Design review of a minibinder against a Malassezia thioesterase domain-containing protein

The target is a thioesterase domain-containing protein from Malassezia.

Target sequence: MPVQLLTVDDAAAWARSVVQDTVQSPEGWSHLCLKDSQCELTYAARNGVVAGSGEKAATERPSRALQTEMRFRMQVQPTMTNQFGTVHGGCLATIIDTLSSILIPLHSSAEAGQPWTSFGVSQTLTVHYLAPTRVHTWIEVVVKSMSVGKTVALLDTEVYELEGDKNSNRKIRTAASTHSKIDVSSRMPKL

Starting binder sequence: SDEEIRQELIRLTEELAENGELREFARKAGLEFDSSMDAISYLYRALGNPAAAQKQIKRIRKFME

Structure prediction before any mutation:
């Protein structure tokens, strides 16, 4: 029988739970960088099927050709910034590391022995800081798959500062990143 | 039904996440993870097996008592 990926809706629900846990957990480095940010998953899609669109669950197989995307919006808090009121580069890198990893559910299966049932561990993270991102502004983080194979996931992220509130369509790109991850699903506890 | 089991596990997992309780849940259940993100992954993997999902539902309910 062919391996089936989670539906886009189930993957999005998983991703939303990870965002909520990260913001709400009293522990962890990612929490410190995302606390009070109101971070939300605002968009998730796989091969043109958008979470929440009303399309019935599509079954798909694992493939490096899958085109997946997630978008997040969050507000920059003072704790994320340097003394000049712009986001610290290390904090932005942590946000990118964390949020880009949340794309993984779109490549995941519930079937035993499959890769990407863990979020993996970072192999490389490169961040290009293109413009300052200011305190209290809203940002959009856009994550896309570049290639997700059985062992390595290569993820592309762009960060935008919104020119208005969280619903603004006008935005300026402030960072770009690539992130490679290694699957470690074999280390997951048995069910 | 199997769909009702799936939806209940999703709901309970979301509640643990909203309350920031996933690490404590995992610790009390004797589960070890590299990260709290993987604790959520573990619970969502159970969606593929109704018996596994029911087991996790029972664990979460006991934790919440």
């Amino acid at each position: 029988m062919p391996v089936q990926l989670l539906t886009v809706d189930d993957a999005a629900a998983w991703a939303r739970s990870v965002v909520q846990d990260t913001v709400q957990s009293p522990e962890g480095w990612s929490h410190l960088c995302l606390k009070d940010s109101q971070c939300e998953l605002t968009y998730a899609a796989r091969n043109g099927v958008v979470a929440g669109s009303g399309e019935k669950a599509a079954t798909e197989r694992p493939s490096r050709a899958l085109q997946t995307e997630m978008r997040f919006r969050m507000q920059v808090q003072p704790t994320m910034t340097n003394q000049f009121g712009t986001v610290h580069g290390g904090c932005l890198a942590t946000i990118i590391d964390t949020l880009s990893s949340i794309l993984i559910p779109l490549h995941s299966s519930a079937e035993a022995g499959q890769p990407w049932t863990s979020f993996g561990v970072s192999q490389t993270l490169t961040v290009h800081y293109l413009a300052p991102t200011r305190v209290h502004t809203w940002i959009e983080v856009v994550v896309k798959s570049m290639s997700v194979g059985k062992t390595v996931a290569l993820l592309d992220t762009e960060v935008y500062e919104l020119e208005g509130d969280k619903n603004s369509n006008r935005k300026i790109r402030t960072a770009a990143s690539t992130h490679s991850k290694i699957d470690v699903s074999s280390r997951m506890p048995k069910l | 039904s199997d769909e009702e089991i799936r939806q209940e596990l999703i709901r309970l997992t979301e509640e643990l996440a909203e309350n920031g309780e996933l690490r404590e849940f995992a610790r009390k259940a004797g589960l070890e993870f590299d990260s709290s993100m993987d604790a959520i992954s573990y619970l969502y993997r159970a969606l593929g097996n109704p018996a596994a999902a029911q087991k996790q539902i029972k664990r979460i309910r006991k934790f919440m008592e």

All structures and outcomes here are computed predictions, and real binding may behave differently.

The first candidate, L22V, ranks higher than the starting design and is carried forward. In the binder's second helix, both leucine and valine rest against the target's Asp21, while binder Met37 gains a contact with target Ile102. The shorter side chain may let the binder settle more closely onto the surface.

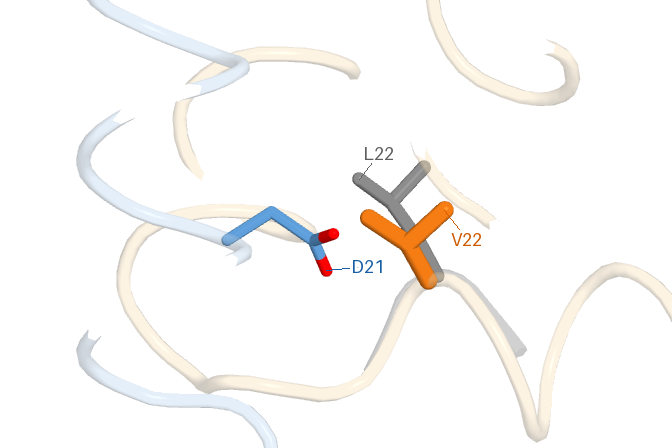
L22V beside the target's Asp21, with the old side chain in gray, the new one in orange and target residues in blue. Dashes in these pictures mark polar contacts in a single prediction; some don't hold up in repeat predictions, and the text doesn't count them.

E32G ranks about level with the best design so far and is not kept. The binder's loop residue Glu32 only grazes target Pro189, and glycine makes no lasting contact, so there is little to lose. Elsewhere, binder Arg23 gains a salt bridge with target Glu27, and the Met37 contact just acquired disappears.

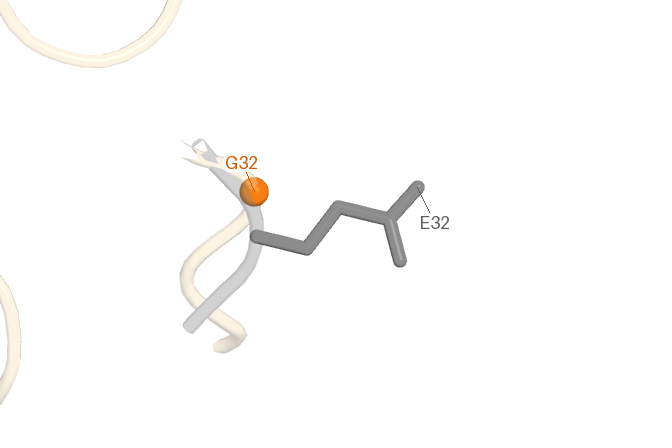
E32G, with no target residue near enough to be drawn.

With T13V/E14A/Y44F, the design ranks higher, and all three mutations are retained. In the binder's first helix, Val13 brushes target Ser17 where threonine had no stable contact, and Ala14 touches that serine as lightly as glutamate did. In the third helix, Phe44 keeps tyrosine's contacts with target Ala13 and Trp14, so these do not need the hydroxyl. A less polar face may suit this patch, but no single mutation can be credited.

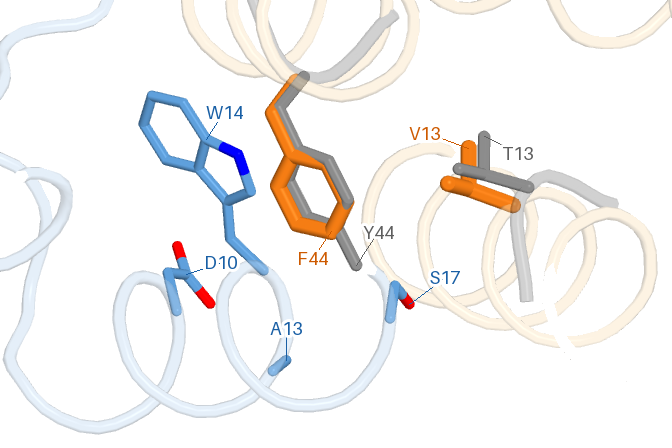
Y44F and T13V with the target's Asp10, Ala13, Trp14 and Ser17.

E18N/S41F ranks lower. Binder Ser41, in the third helix, lies against target Trp14 and hydrogen bonds to the backbone of Thr117. Phenylalanine gives up that bond while reaching much more of the target, including Ile104, Trp116 and Phe119. In the binder's first helix, Asn18 retains little of glutamate's contact with target Gln20. The added packing may not repay the lost hydrogen bond, though either mutation could be responsible.

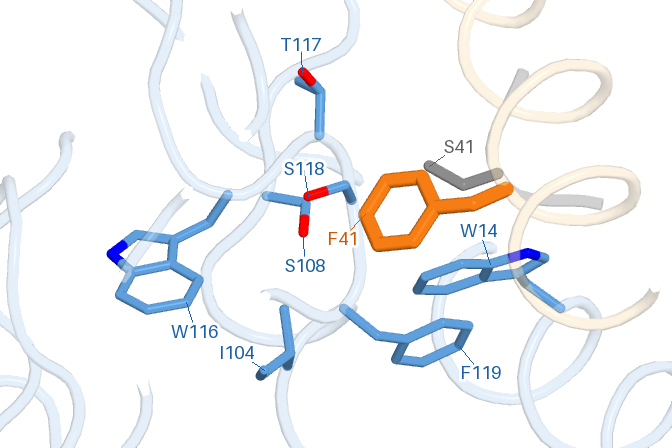
S41F among the target's Trp14, Ile104, Ser108 and Trp116 through Phe119.

V22R drops the design far lower in the ranking. Arginine still lies against the target's Asp21 and adds a backbone hydrogen bond to it, while binder Leu31 loses contact with target Pro189. These contacts do not explain so large a fall. Since valine also outranks leucine, the position appears to prefer a compact side chain, even with a negative charge nearby.

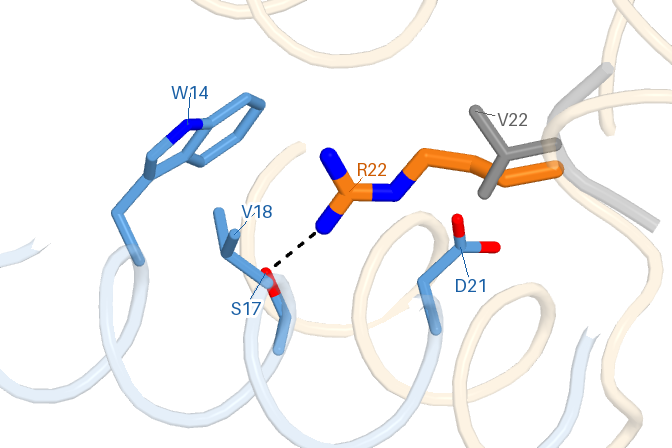
V22R with the target's Trp14, Ser17, Val18 and Asp21.

The candidate A14V/A17H ranks far lower, and the binder can no longer be placed reliably on the target. Before the change, binder Ala17 nestles against target Ser17, Gln20 and Asp21, and binder Ala14 skims the same serine. Larger side chains plausibly crowd this meeting of two helices, but there are no trustworthy new contacts to confirm it.

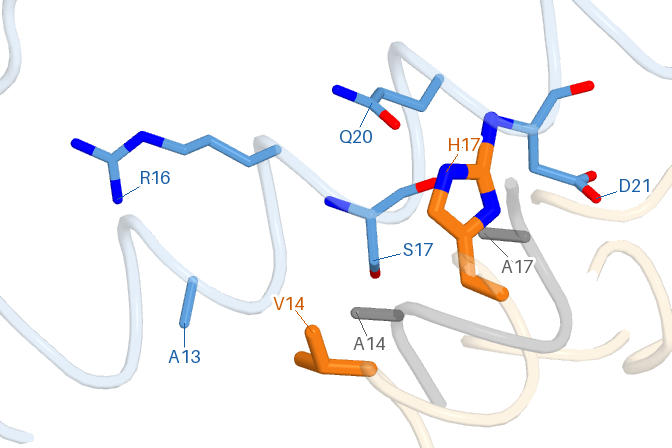
A17H and A14V with the target's Ala13, Arg16, Ser17, Gln20 and Asp21.

A17H/D38I/A52R also ranks far lower, with the binder shifting position. Its His17 hydrogen bonds to target Ser17 and stays against Gln20 and Asp21. In the third helix, Ile38 keeps a contact with target Met188 but loses aspartate's hydrogen bonds to Ser118 and the Phe119 backbone. In the fourth, Arg52 trades alanine's contact with target Leu191 for a bond to the Ala110 backbone. Bulk at position 17 and lost polar bonds at 38 are both plausible causes.

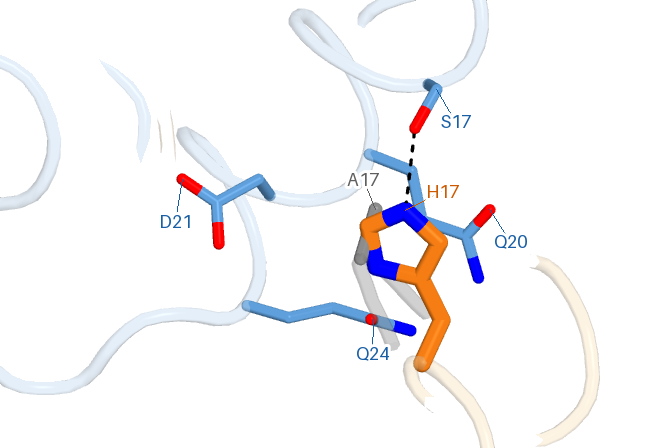
A17H with the target's Ser17, Gln20, Asp21 and Gln24.

R27K leaves the ranking essentially unchanged and is not adopted. Arg27, in the binder's second helix, forms a salt bridge with the target's Glu27, whereas lysine finds no steady partner. That bridge seems to contribute little, as is common for charge pairs exposed to water.

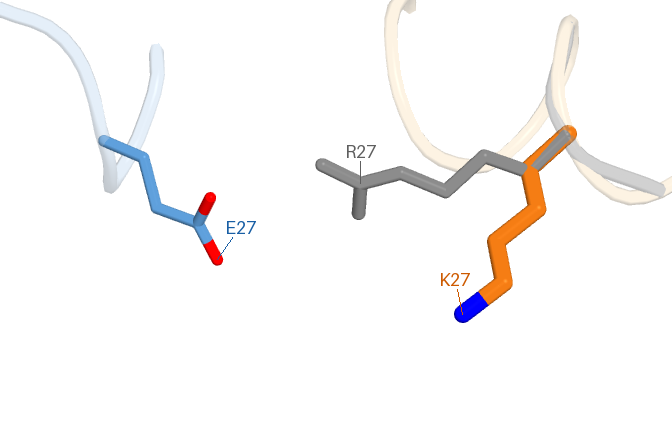
R27K near the target's Glu27.

R23L likewise ranks about the same as the best design so far, which stands. Binder Arg23, also in the second helix, only skirts target Ser25, Glu27 and Gly28, and leucine makes no persistent contact. This target loop appears peripheral to the interface.

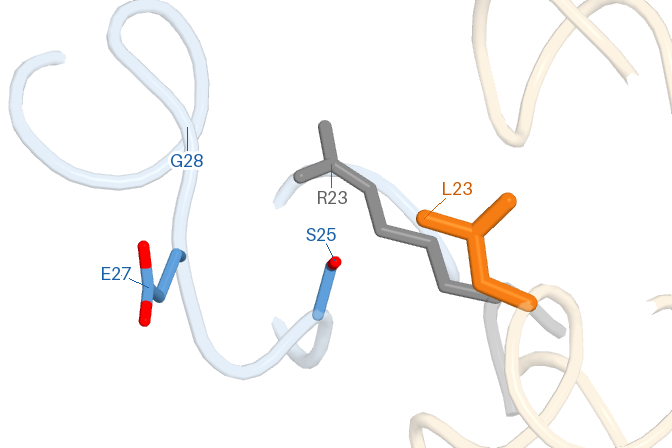
R23L near the target's Ser25, Glu27 and Gly28.

D38E ranks higher and becomes the best design so far. Binder Glu38 preserves the hydrogen bond to the backbone of target Phe119, but gives up aspartate's bond to Ser118 and its packing against Ser118 and Met188. Binder Ile40 also loses touch with target Asp21. Contacts alone do not account for the gain, though the longer side chain may present its carboxylate to the backbone with less strain.

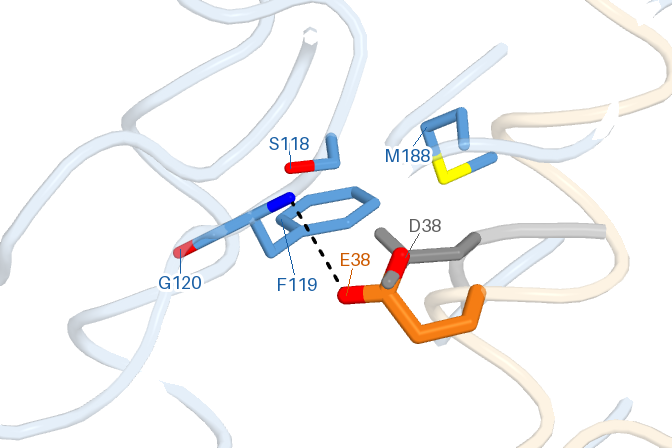
D38E with the target's Ser118, Phe119, Gly120 and Met188.

After G20N, the design ranks lower. Gly20, in the loop between the binder's first two helices, lightly meets target Asp21 and Gln24 through Pro26, while asparagine presses against Gln24. Although some contacts form elsewhere, binder Gln7 and Ile10 let go of target Asp10, and binder Glu21 loses its backbone hydrogen bond to target Asp21. Glycine may permit a turn that keeps the neighboring helices seated.

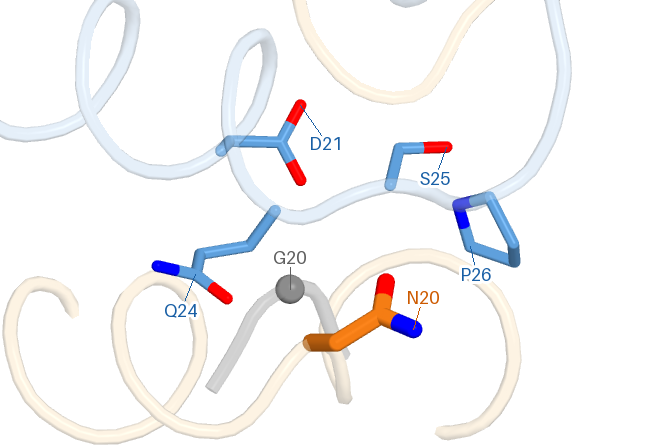
G20N with the target's Asp21, Gln24, Ser25 and Pro26.

E38L/I40Q ranks far lower. Binder Leu38 touches target Met188, but its side chain cannot accept glutamate's hydrogen bond from the Phe119 backbone. Further along the third helix, Gln40 keeps isoleucine's contacts with target Ser17 and Val18 and bonds to the Ser17 backbone, but loses Trp14. The pair puts a nonpolar group at a polar site and a polar group at a largely nonpolar one, and either mismatch could be costly.

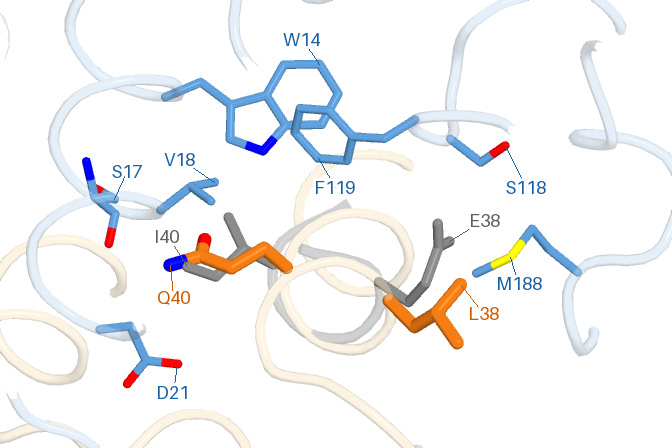
I40Q and E38L with the target's Trp14, Ser17, Val18, Asp21, Ser118, Phe119 and Met188.

A17T/E21Y/Y42H comes out far lower than the best design so far. Binder Thr17 adds a contact with target Gln20 but loses alanine's backbone-to-backbone hydrogen bond with Asp21. In the binder's second helix, Tyr21 has no stable contact, and the backbone bonds from positions 21 and 22 to that aspartate vanish. In the third, His42 keeps tyrosine's contact with target Leu191 but not Pro189. Disrupted bonding around target Asp21 is a reasonable explanation, without singling out one mutation.

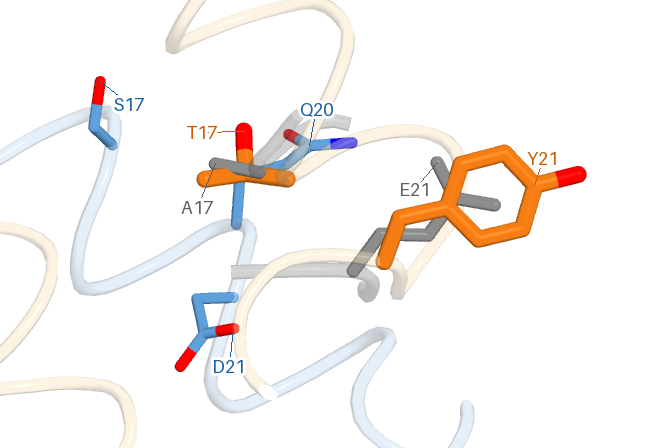
A17T and E21Y with the target's Ser17, Gln20 and Asp21.

The candidate A17V/E18R/R23A ranks lower. Binder Val17 contacts target Ser17, Gln20 and Asp21, but its backbone bonds to Gln24 in place of Asp21. Binder Arg18 loosens the contact with target Gln20, and binder Ala23 loses arginine's contact with target Glu27. Binder Glu21 and Val22 lose their backbone bonds to target Asp21 too, again suggesting that bulk at position 17 disturbs this junction.

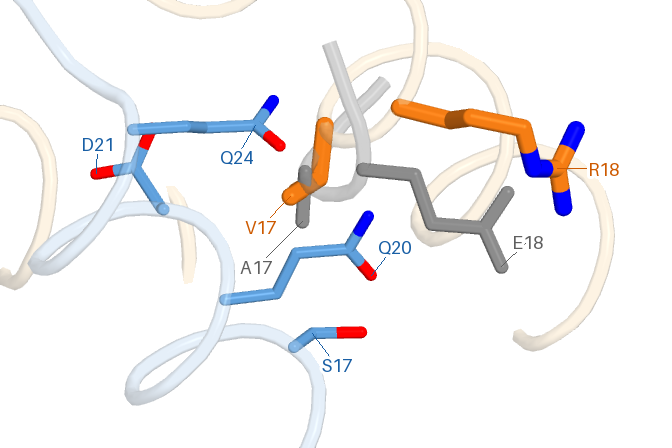
A17V and E18R with the target's Ser17, Gln20, Asp21 and Gln24.

G20F/V22H/L47W ranks far lower and yields no dependable binding arrangement. It replaces the binder's loop glycine, the valine seated against target Asp21, and third-helix Leu47, which just reaches target Leu6. The earlier results at positions 20 and 22 suggest that rings fit poorly there, while the effect of Trp47 remains unknown.

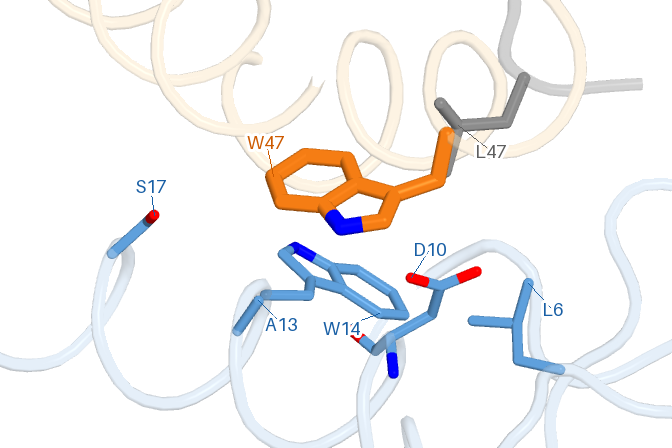
L47W with the target's Leu6, Asp10, Ala13, Trp14 and Ser17.

E18K/I40F ranks higher, and both mutations are kept. Binder Phe40 covers target Trp14, Ser17 and Val18 as isoleucine did and extends to Asp21. Among other rearrangements, binder Leu43 joins the packing around target Trp14, and binder Phe33 leaves target Pro189. Binder Lys18 has only glancing contact with target Gln20, which glutamate met more fully, and with Gln24. The aromatic ring may fill the hydrophobic patch better, although neither mutation is tested alone.

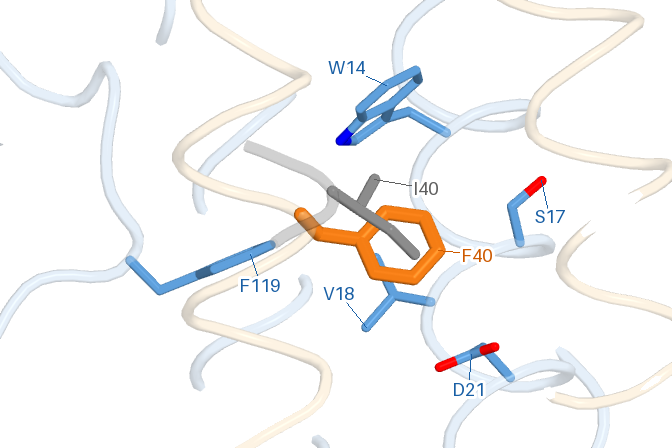
I40F with the target's Trp14, Ser17, Val18, Asp21 and Phe119.

S36R makes no appreciable difference to the ranking and is set aside. Ser36, in the binder's third helix, hydrogen bonds to target Asp21. Arginine forms a salt bridge there, touches target Thr22, and bonds to Ser25, Ser30 and the Glu27 backbone, while binder Met37 loses target Ser101. The cost of ordering and desolvating a long charged side chain may cancel the new interactions.

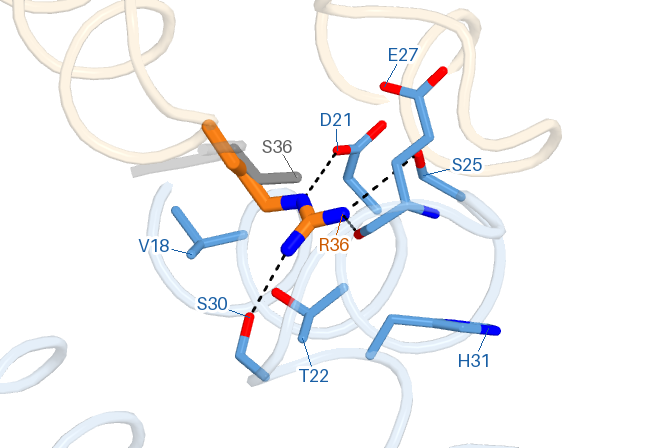
S36R with the target's Val18, Asp21, Thr22, Ser25, Glu27, Ser30 and His31.

S36A also ranks about level, so serine stays. Binder Ala36 loses the hydrogen bond and makes only faint contact with target Asp21, which suggests that this bond is dispensable.

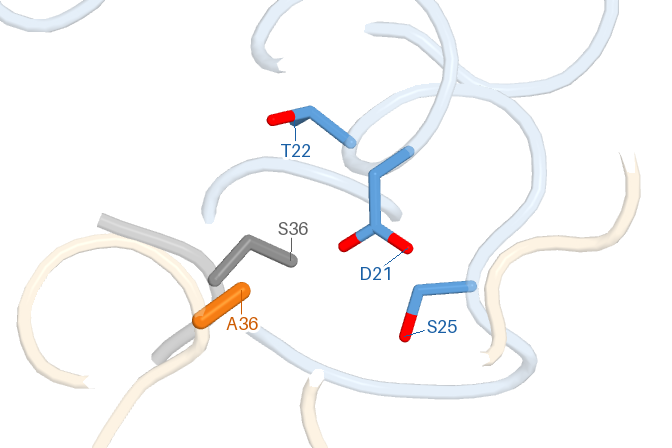
S36A with the target's Asp21, Thr22 and Ser25.

The best design overall carries T13V/E14A/E18K/L22V/D38E/I40F/Y44F. It ranks far higher than the starting design, and its interface is predicted with confidence.

Final binder sequence: SDEEIRQELIRLVAELAKNGEVREFARKAGLEFDSSMEAFSYLFRALGNPAAAQKQIKRIRKFME

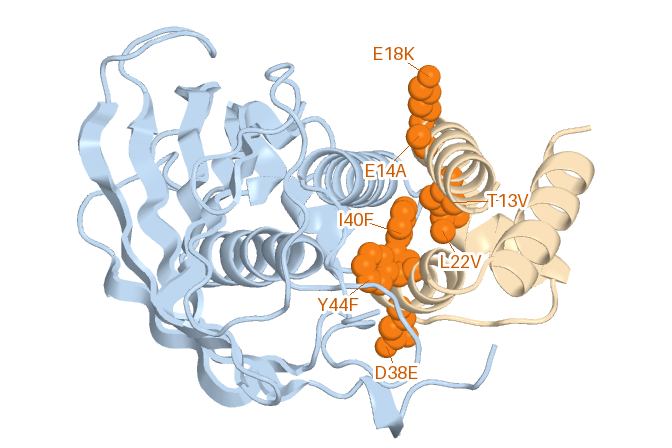
The final complex, with the target in pale blue, the binder in pale orange and side chains that differ from the start as orange spheres.

The predictions favor a hydrophobic cluster around the target's Trp14, supplied by binder Val13, Phe40, Leu43, Phe44 and Leu47. The third helix carries much of the remaining interface, with Met37 against target Ile102 and Phe119, and binder Ser41, Tyr42 and Arg45 against the target's loops around Ser118 and Leu191. At binder position 38 they favor an acidic side chain, glutamate over aspartate, although its hydrogen bond to target Phe119 is not among the final design's main contacts.

Near the target's Asp21, the predictions favor small binder residues, namely Ala17, Gly20 and Val22, with backbone hydrogen bonds from positions 21 and 22. Binder positions 23, 27, 32 and 36 tolerate the single substitutions tried, and extra polar contacts from 36 bring no predicted gain. Larger side chains at 20 and 22 are disfavored. So are bulk at 17 or 41, a nonpolar residue at 38 and a polar one at 40, though these cautions rest on candidates with several mutations at once.